Reshaping a helical minibinder against a Phytophthora protein

The starting design was a 65-residue minibinder with two helices, both lying along the helices of its target, biogenesis of lysosome-related organelles complex 1 subunit 6 from Phytophthora. All structures and binding effects described here were computed, and none was measured.

Target sequence: MSNAFVATVQPSLDATIHRIAELKENQQRLLKVLEEQNAAIKSNRQLEDAAVVLEKLPFYAKKLQGIKLAMQEISTSTEKMKRRAEDLRIDAQSHAIKKENKRDAQSQWNKLYAAKSSSASAPPGPS

Starting binder: PSRIERLKRLLRRLERLIDELERVIEEAKTAKGEERGRLVSRAIDLIIEIIKTVFDIMDVLMSHN

The binder's first helix ran along the target from Leu57 to Gln72. Its second helix made the broader contact, pressing nonpolar side chains against target residues such as Leu31, Leu34, Leu54, Leu57 and Met71. In each round, a script swapped binder residues in the parent sequence, meaning the best design so far.

The first round changed Arg36 to Met and Met58 to Glu. Arg36 had rested on the target's Leu54, and Met58 on its Ile20, Leu23, Lys24 and Met71. Computed binding went up, and both swaps were kept. Met36 spread over the target's Ala50, Ala51 and Leu54, a nonpolar patch that plausibly suited an uncharged chain, while Glu58 hydrogen-bonded to its Gln27. Either swap could have supplied the gain.

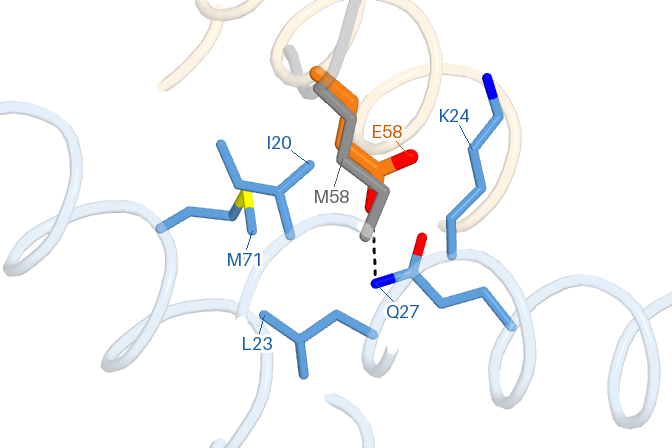
Met58 to Glu, with the old side chain gray, the new one orange, and target residues Ile20, Leu23, Lys24, Gln27 and Met71 blue. Here and below, any dashes link polar atoms that lie close in one sampled model; some don't hold up in repeat predictions, and the text doesn't count them.

Next came Gly37 to Ile, where the glycine had only grazed the target's Leu47 and Ala50. Computed binding went up sharply, making this the parent sequence. The isoleucine lay against both residues and the target's Arg45, and the binder's Glu34 gained a salt bridge to that arginine. The side chain probably filled space that glycine had left empty.

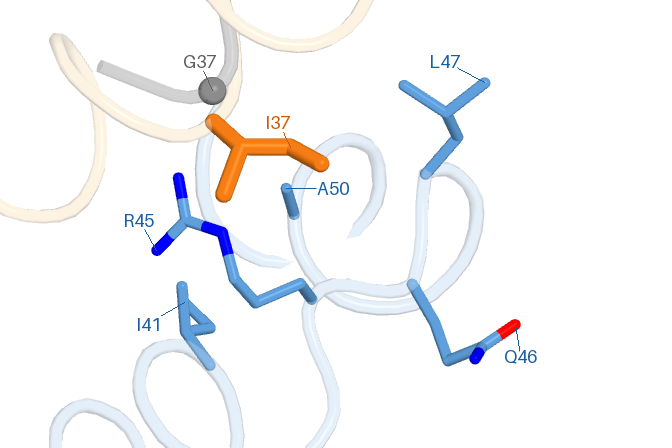
Gly37 to Ile, with target residues Arg45, Leu47 and Ala50.

Round three paired Glu22 to Asp with Glu34 to Ala. The former glutamate had hydrogen-bonded to the target's Gln65, and the latter had paired with its Arg45. Computed binding went down. Asp22 seemed too short to hold the hydrogen bond, and Ala34 could form no salt bridge, so either loss may have mattered.

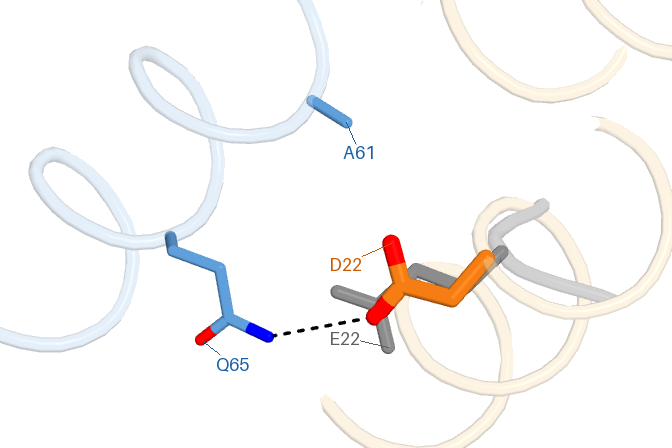
Glu22 to Asp, with target residues Ala61 and Gln65.

Ile51 to Val trimmed a side chain that sat against the target's Leu30 and Leu31. This sent computed binding far down. Valine still touched Leu31 but no longer Leu30, suggesting that this nonpolar spot needed isoleucine's extra carbon.

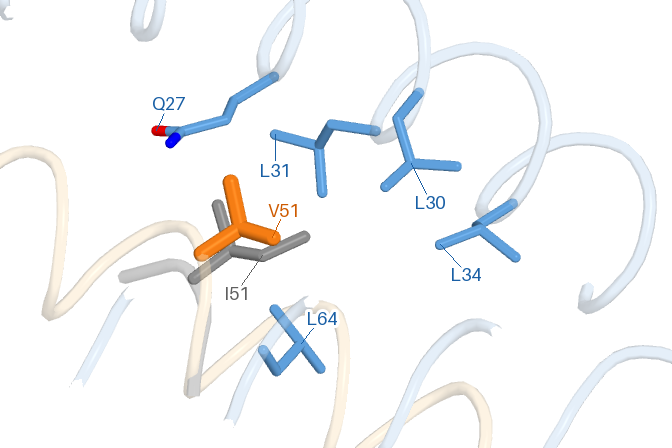
Ile51 to Val, with target residues Leu30, Leu31 and Leu34.

Round five tried Leu21 to Val and Ala28 to Val. Leu21 had leaned on the target's Ala61, while Ala28 scarcely reached its Leu54. Together they brought computed binding down. Val28 did meet Leu54, but Val21 lost Ala61, and other contacts changed along the first helix, which may have settled less well.

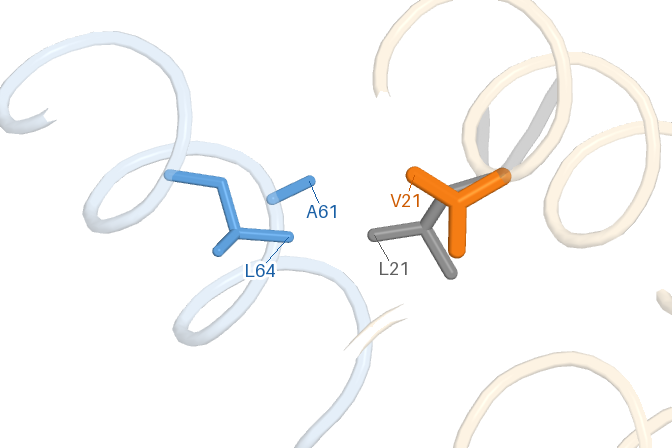
Leu21 to Val, with target residues Ala61 and Leu64.

Leu11 to Gln then came with Val40 to His. Leu11 had touched the target's Met71 and Gln72, and Val40 had nestled among its Ala50, Val53, Leu54 and Leu57. Computed binding went down steeply. No reliable placement of the binder emerged, perhaps because both swaps put polar groups into nonpolar contacts.

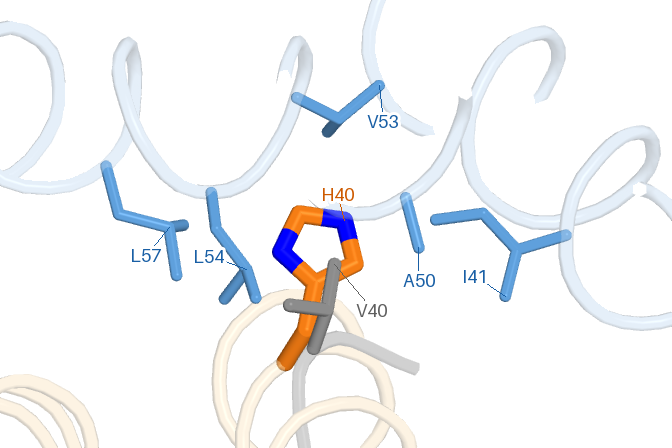
Val40 to His, with target residues Ala50, Val53, Leu54 and Leu57.

Val40 to Phe tested that same target hollow with a single swap. Again computed binding went far down, and the binder's position was uncertain. Phenylalanine is nonpolar, so the likelier problem, which histidine shared, was a ring too bulky for the space.

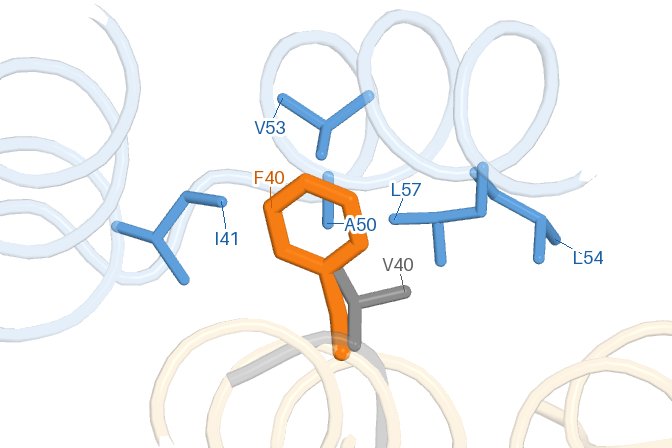
Val40 to Phe, laid onto the earlier design's pose, with target residues Ala50, Val53, Leu54 and Leu57.

Round eight changed Ala43 to Val, at a point of contact with the target's Leu57. Computed binding went down heavily. With no trustworthy model of the complex, crowding against Leu57 was only a plausible explanation.

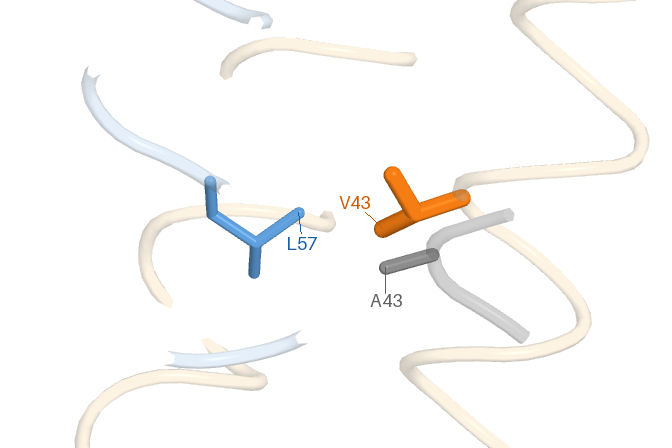
Ala43 to Val, with target residue Leu57.

Ala43 to Ile set a longer side chain opposite the same target leucine. Here too, computed binding went down by a wide margin, without a dependable docking. The helices probably came too close for either branched residue.

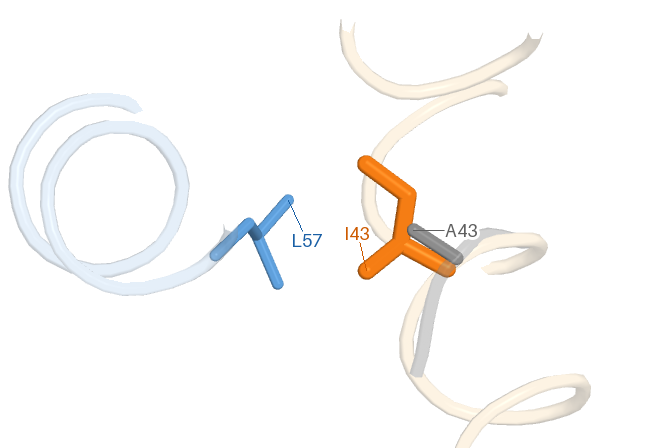
Ala43 to Ile, laid onto the earlier design's pose, with target residue Leu57.

Round ten combined Ile47 to Thr with Phe55 to Asn. Ile47 had contacted the target's Leu34, Tyr60 and Leu64, and Phe55 had covered its Lys24, Gln27 and Gln28. Down went computed binding. Thr47 lost Tyr60, and Asn55 merely brushed Gln27. Giving up nonpolar surface was a likely cost, though the two swaps could not be separated.

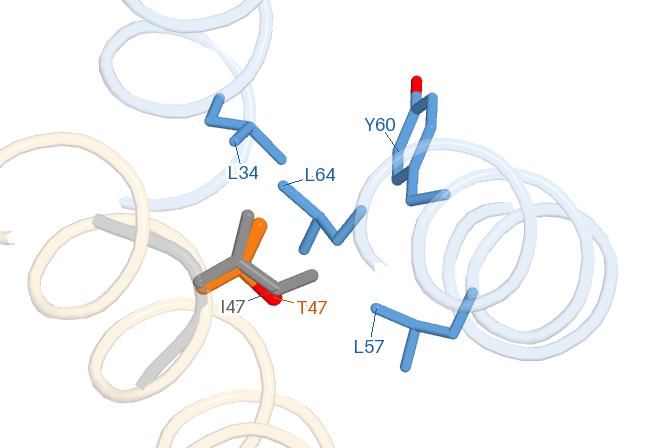
Ile47 to Thr, with target residues Leu34, Tyr60 and Leu64.

Ile37 to Met was tried alongside Asp59 to Phe. Ile37 had lain on the target's Arg45, Leu47 and Ala50, and Asp59 had formed a salt bridge with its Lys24. Computed binding went down. Methionine kept the same partners, whereas Phe59 found no lasting one, which made the lost bridge the likelier cause.

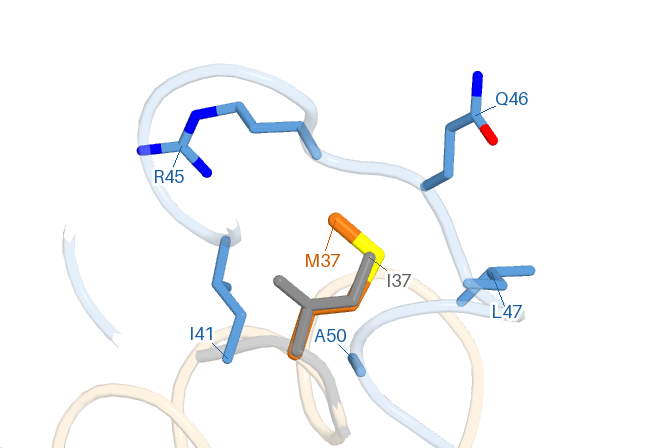
Ile37 to Met, with target residues Arg45, Leu47 and Ala50.

Glu34 to Lys reversed the charge paired with the target's Arg45. That took computed binding down. The salt bridge vanished, as did the contact between the binder's Ile37 and that arginine. As with the earlier alanine, this suggested that an acid helped hold Arg45 against the binder.

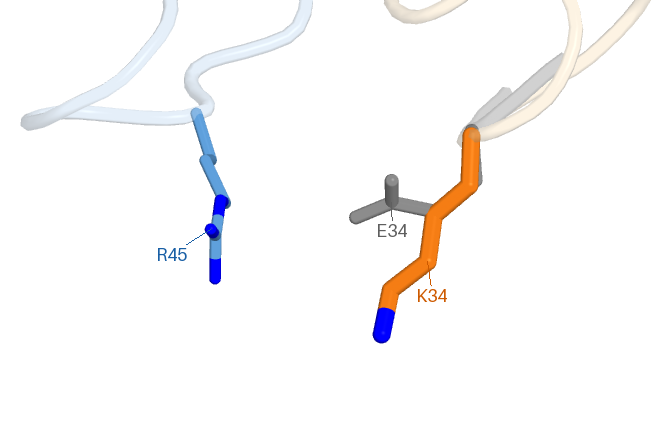
Glu34 to Lys, with target residue Arg45.

Round thirteen made the swaps Glu22 to Leu and Asp59 to Gly, at the partners of the target's Gln65 and Lys24 respectively. Computed binding went down with this pair. Neither replacement could preserve the polar link, and glycine may also have loosened the helix.

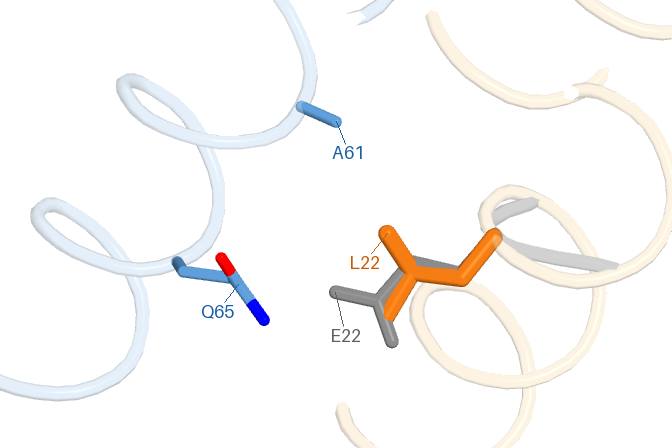
Glu22 to Leu, with target residues Ala61 and Gln65.

Glu58 to Gln altered a residue that touched the target's Ile20 and Met71 and hydrogen-bonded to its Gln27. Computed binding went down a long way. Glutamine kept the packing but lost the hydrogen bond. Since the two side chains are similar in shape, the negative charge probably mattered, perhaps helped by the target's nearby Lys24.

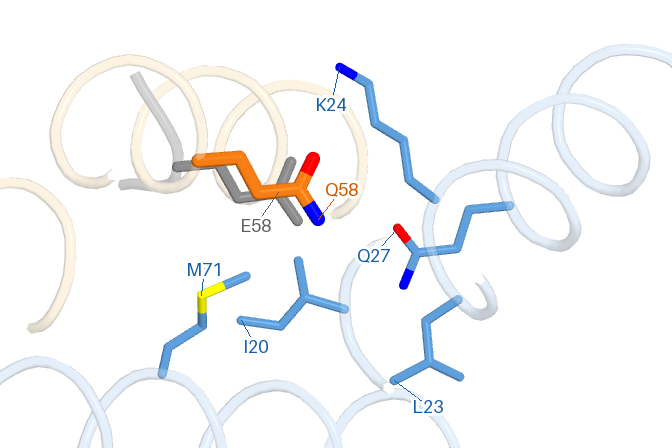
Glu58 to Gln, with target residues Ile20, Lys24, Gln27 and Met71.

Ile18 to Glu and Val54 to Met followed. Ile18 had met the target's Leu64, Gln65 and Lys68, and Val54 its Ile67 and Met71. Computed binding held roughly level, and the parent sequence stayed. Glu18 formed a salt bridge with Lys68 and Met54 reached additional target residues, but contacts lost by the binder's Leu11 and Leu21 may have offset these gains.

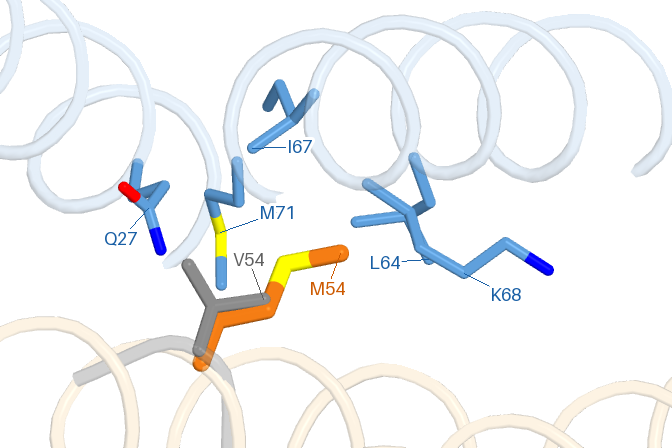
Val54 to Met, with target residues Leu64, Ile67, Lys68 and Met71.

Round sixteen joined Ile4 to Ala with Met62 to Glu. Ile4 had touched the target's Glu79, and Met62 its Ile20. Computed binding was essentially unchanged, so neither was kept. Glu62 added a salt bridge to the target's Lys24, possibly balanced by Ala4 drawing away from Glu79 and the binder's Phe55 leaving Lys24.

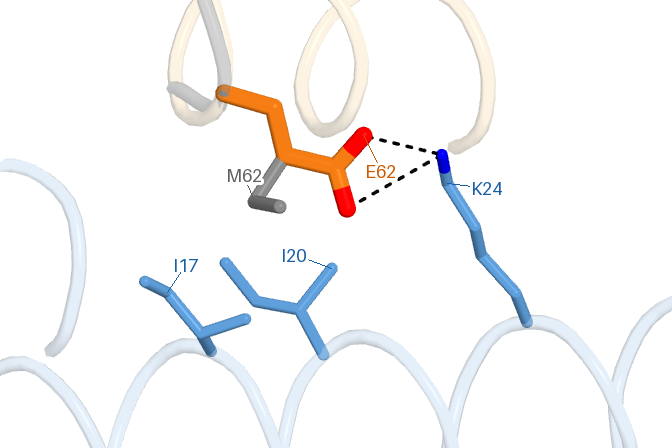
Met62 to Glu, with target residues Ile17, Ile20 and Lys24.

Leu11 to Trp was combined with Ile47 to Ala. Leu11 had rested on the target's Met71 and Gln72, and Ile47 on its Leu34, Tyr60 and Leu64. Computed binding went up, giving a new parent sequence. Trp11 extended to the target's Lys68, which also gained a salt bridge from the binder's Glu15. Ala47 retained only Leu34, while the binder's Ile51 picked up Leu64. The broad ring and the smaller residue may have allowed a better fit, but neither was tested alone.

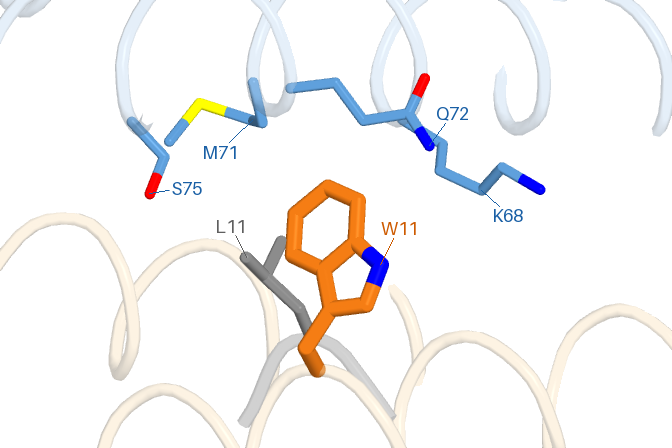
Leu11 to Trp, with target residues Lys68, Met71 and Gln72.

Leu7 to Thr changed a residue in only glancing contact with the target's Glu79. Computed binding hardly moved, and the swap was set aside. Threonine had no stable partner, and some binder contacts with the target's Lys82 disappeared, suggesting that these contributed little.

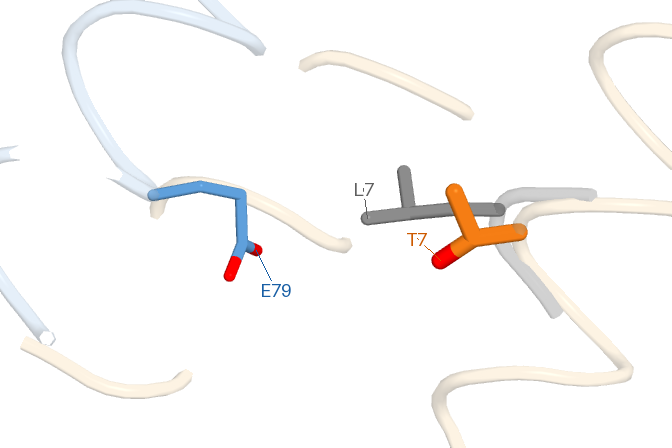
Leu7 to Thr, with target residue Glu79.

Round nineteen brought Arg3 to His and Gly33 to Ile. Arg3 had formed a salt bridge with the target's Glu79 while lying beside its like-charged Lys82, and Gly33, in the binder's loop, had skimmed its Leu47. Computed binding went far down. His3 lost hold of the target, and although Ile33 met Leu47, the binder's Glu34 lost its bridge to the target's Arg45. Either missing bridge, or a loop strained without its glycine, could have been responsible.

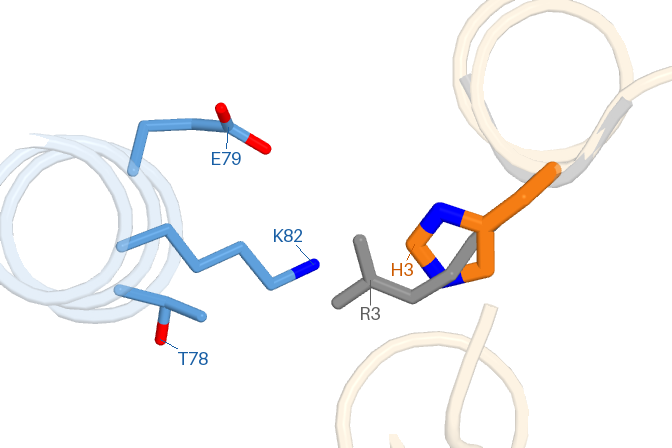
Arg3 to His, with target residues Thr78, Glu79 and Lys82.

The best design overall came from round seventeen and carried Leu11 to Trp, Arg36 to Met, Gly37 to Ile, Ile47 to Ala and Met58 to Glu. Its computed binding was far above that of the start, with a confidently modelled interface.

Final binder: PSRIERLKRLWRRLERLIDELERVIEEAKTAKGEEMIRLVSRAIDLAIEIIKTVFDIEDVLMSHN

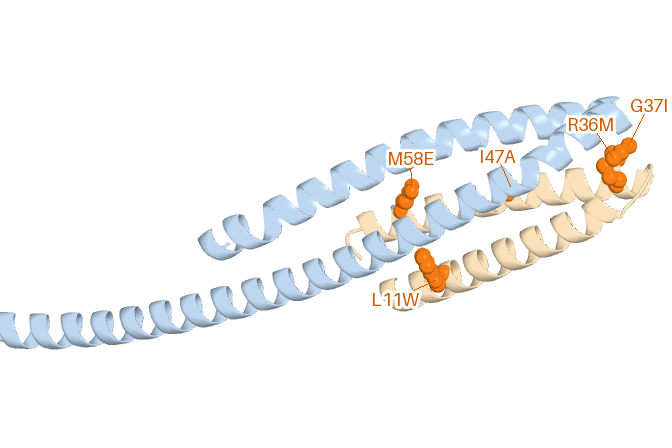
The final complex, with the target pale blue, the binder pale orange, and side chains that differ from the start as orange spheres.

The predictions favored nonpolar side chains of closely matched size along the binder's second helix. These were isoleucine at 37 against the target's Leu47 and Ala50, valine at 40 and alanine at 43 against its Leu57, and full-length isoleucine at 51 against its Leu30 and Leu31. They also favored acids facing the target's polar groups, most clearly Glu58 by its Gln27 and Glu34 by its Arg45. Support for the binder's Trp11, Glu22, Met36, Ala47 and Asp59 came only from paired swaps. The changes to avoid, by these predictions, were rings at binder position 40, branched side chains at 43, shortening at 51, and giving up the negative charge at 34 or 58.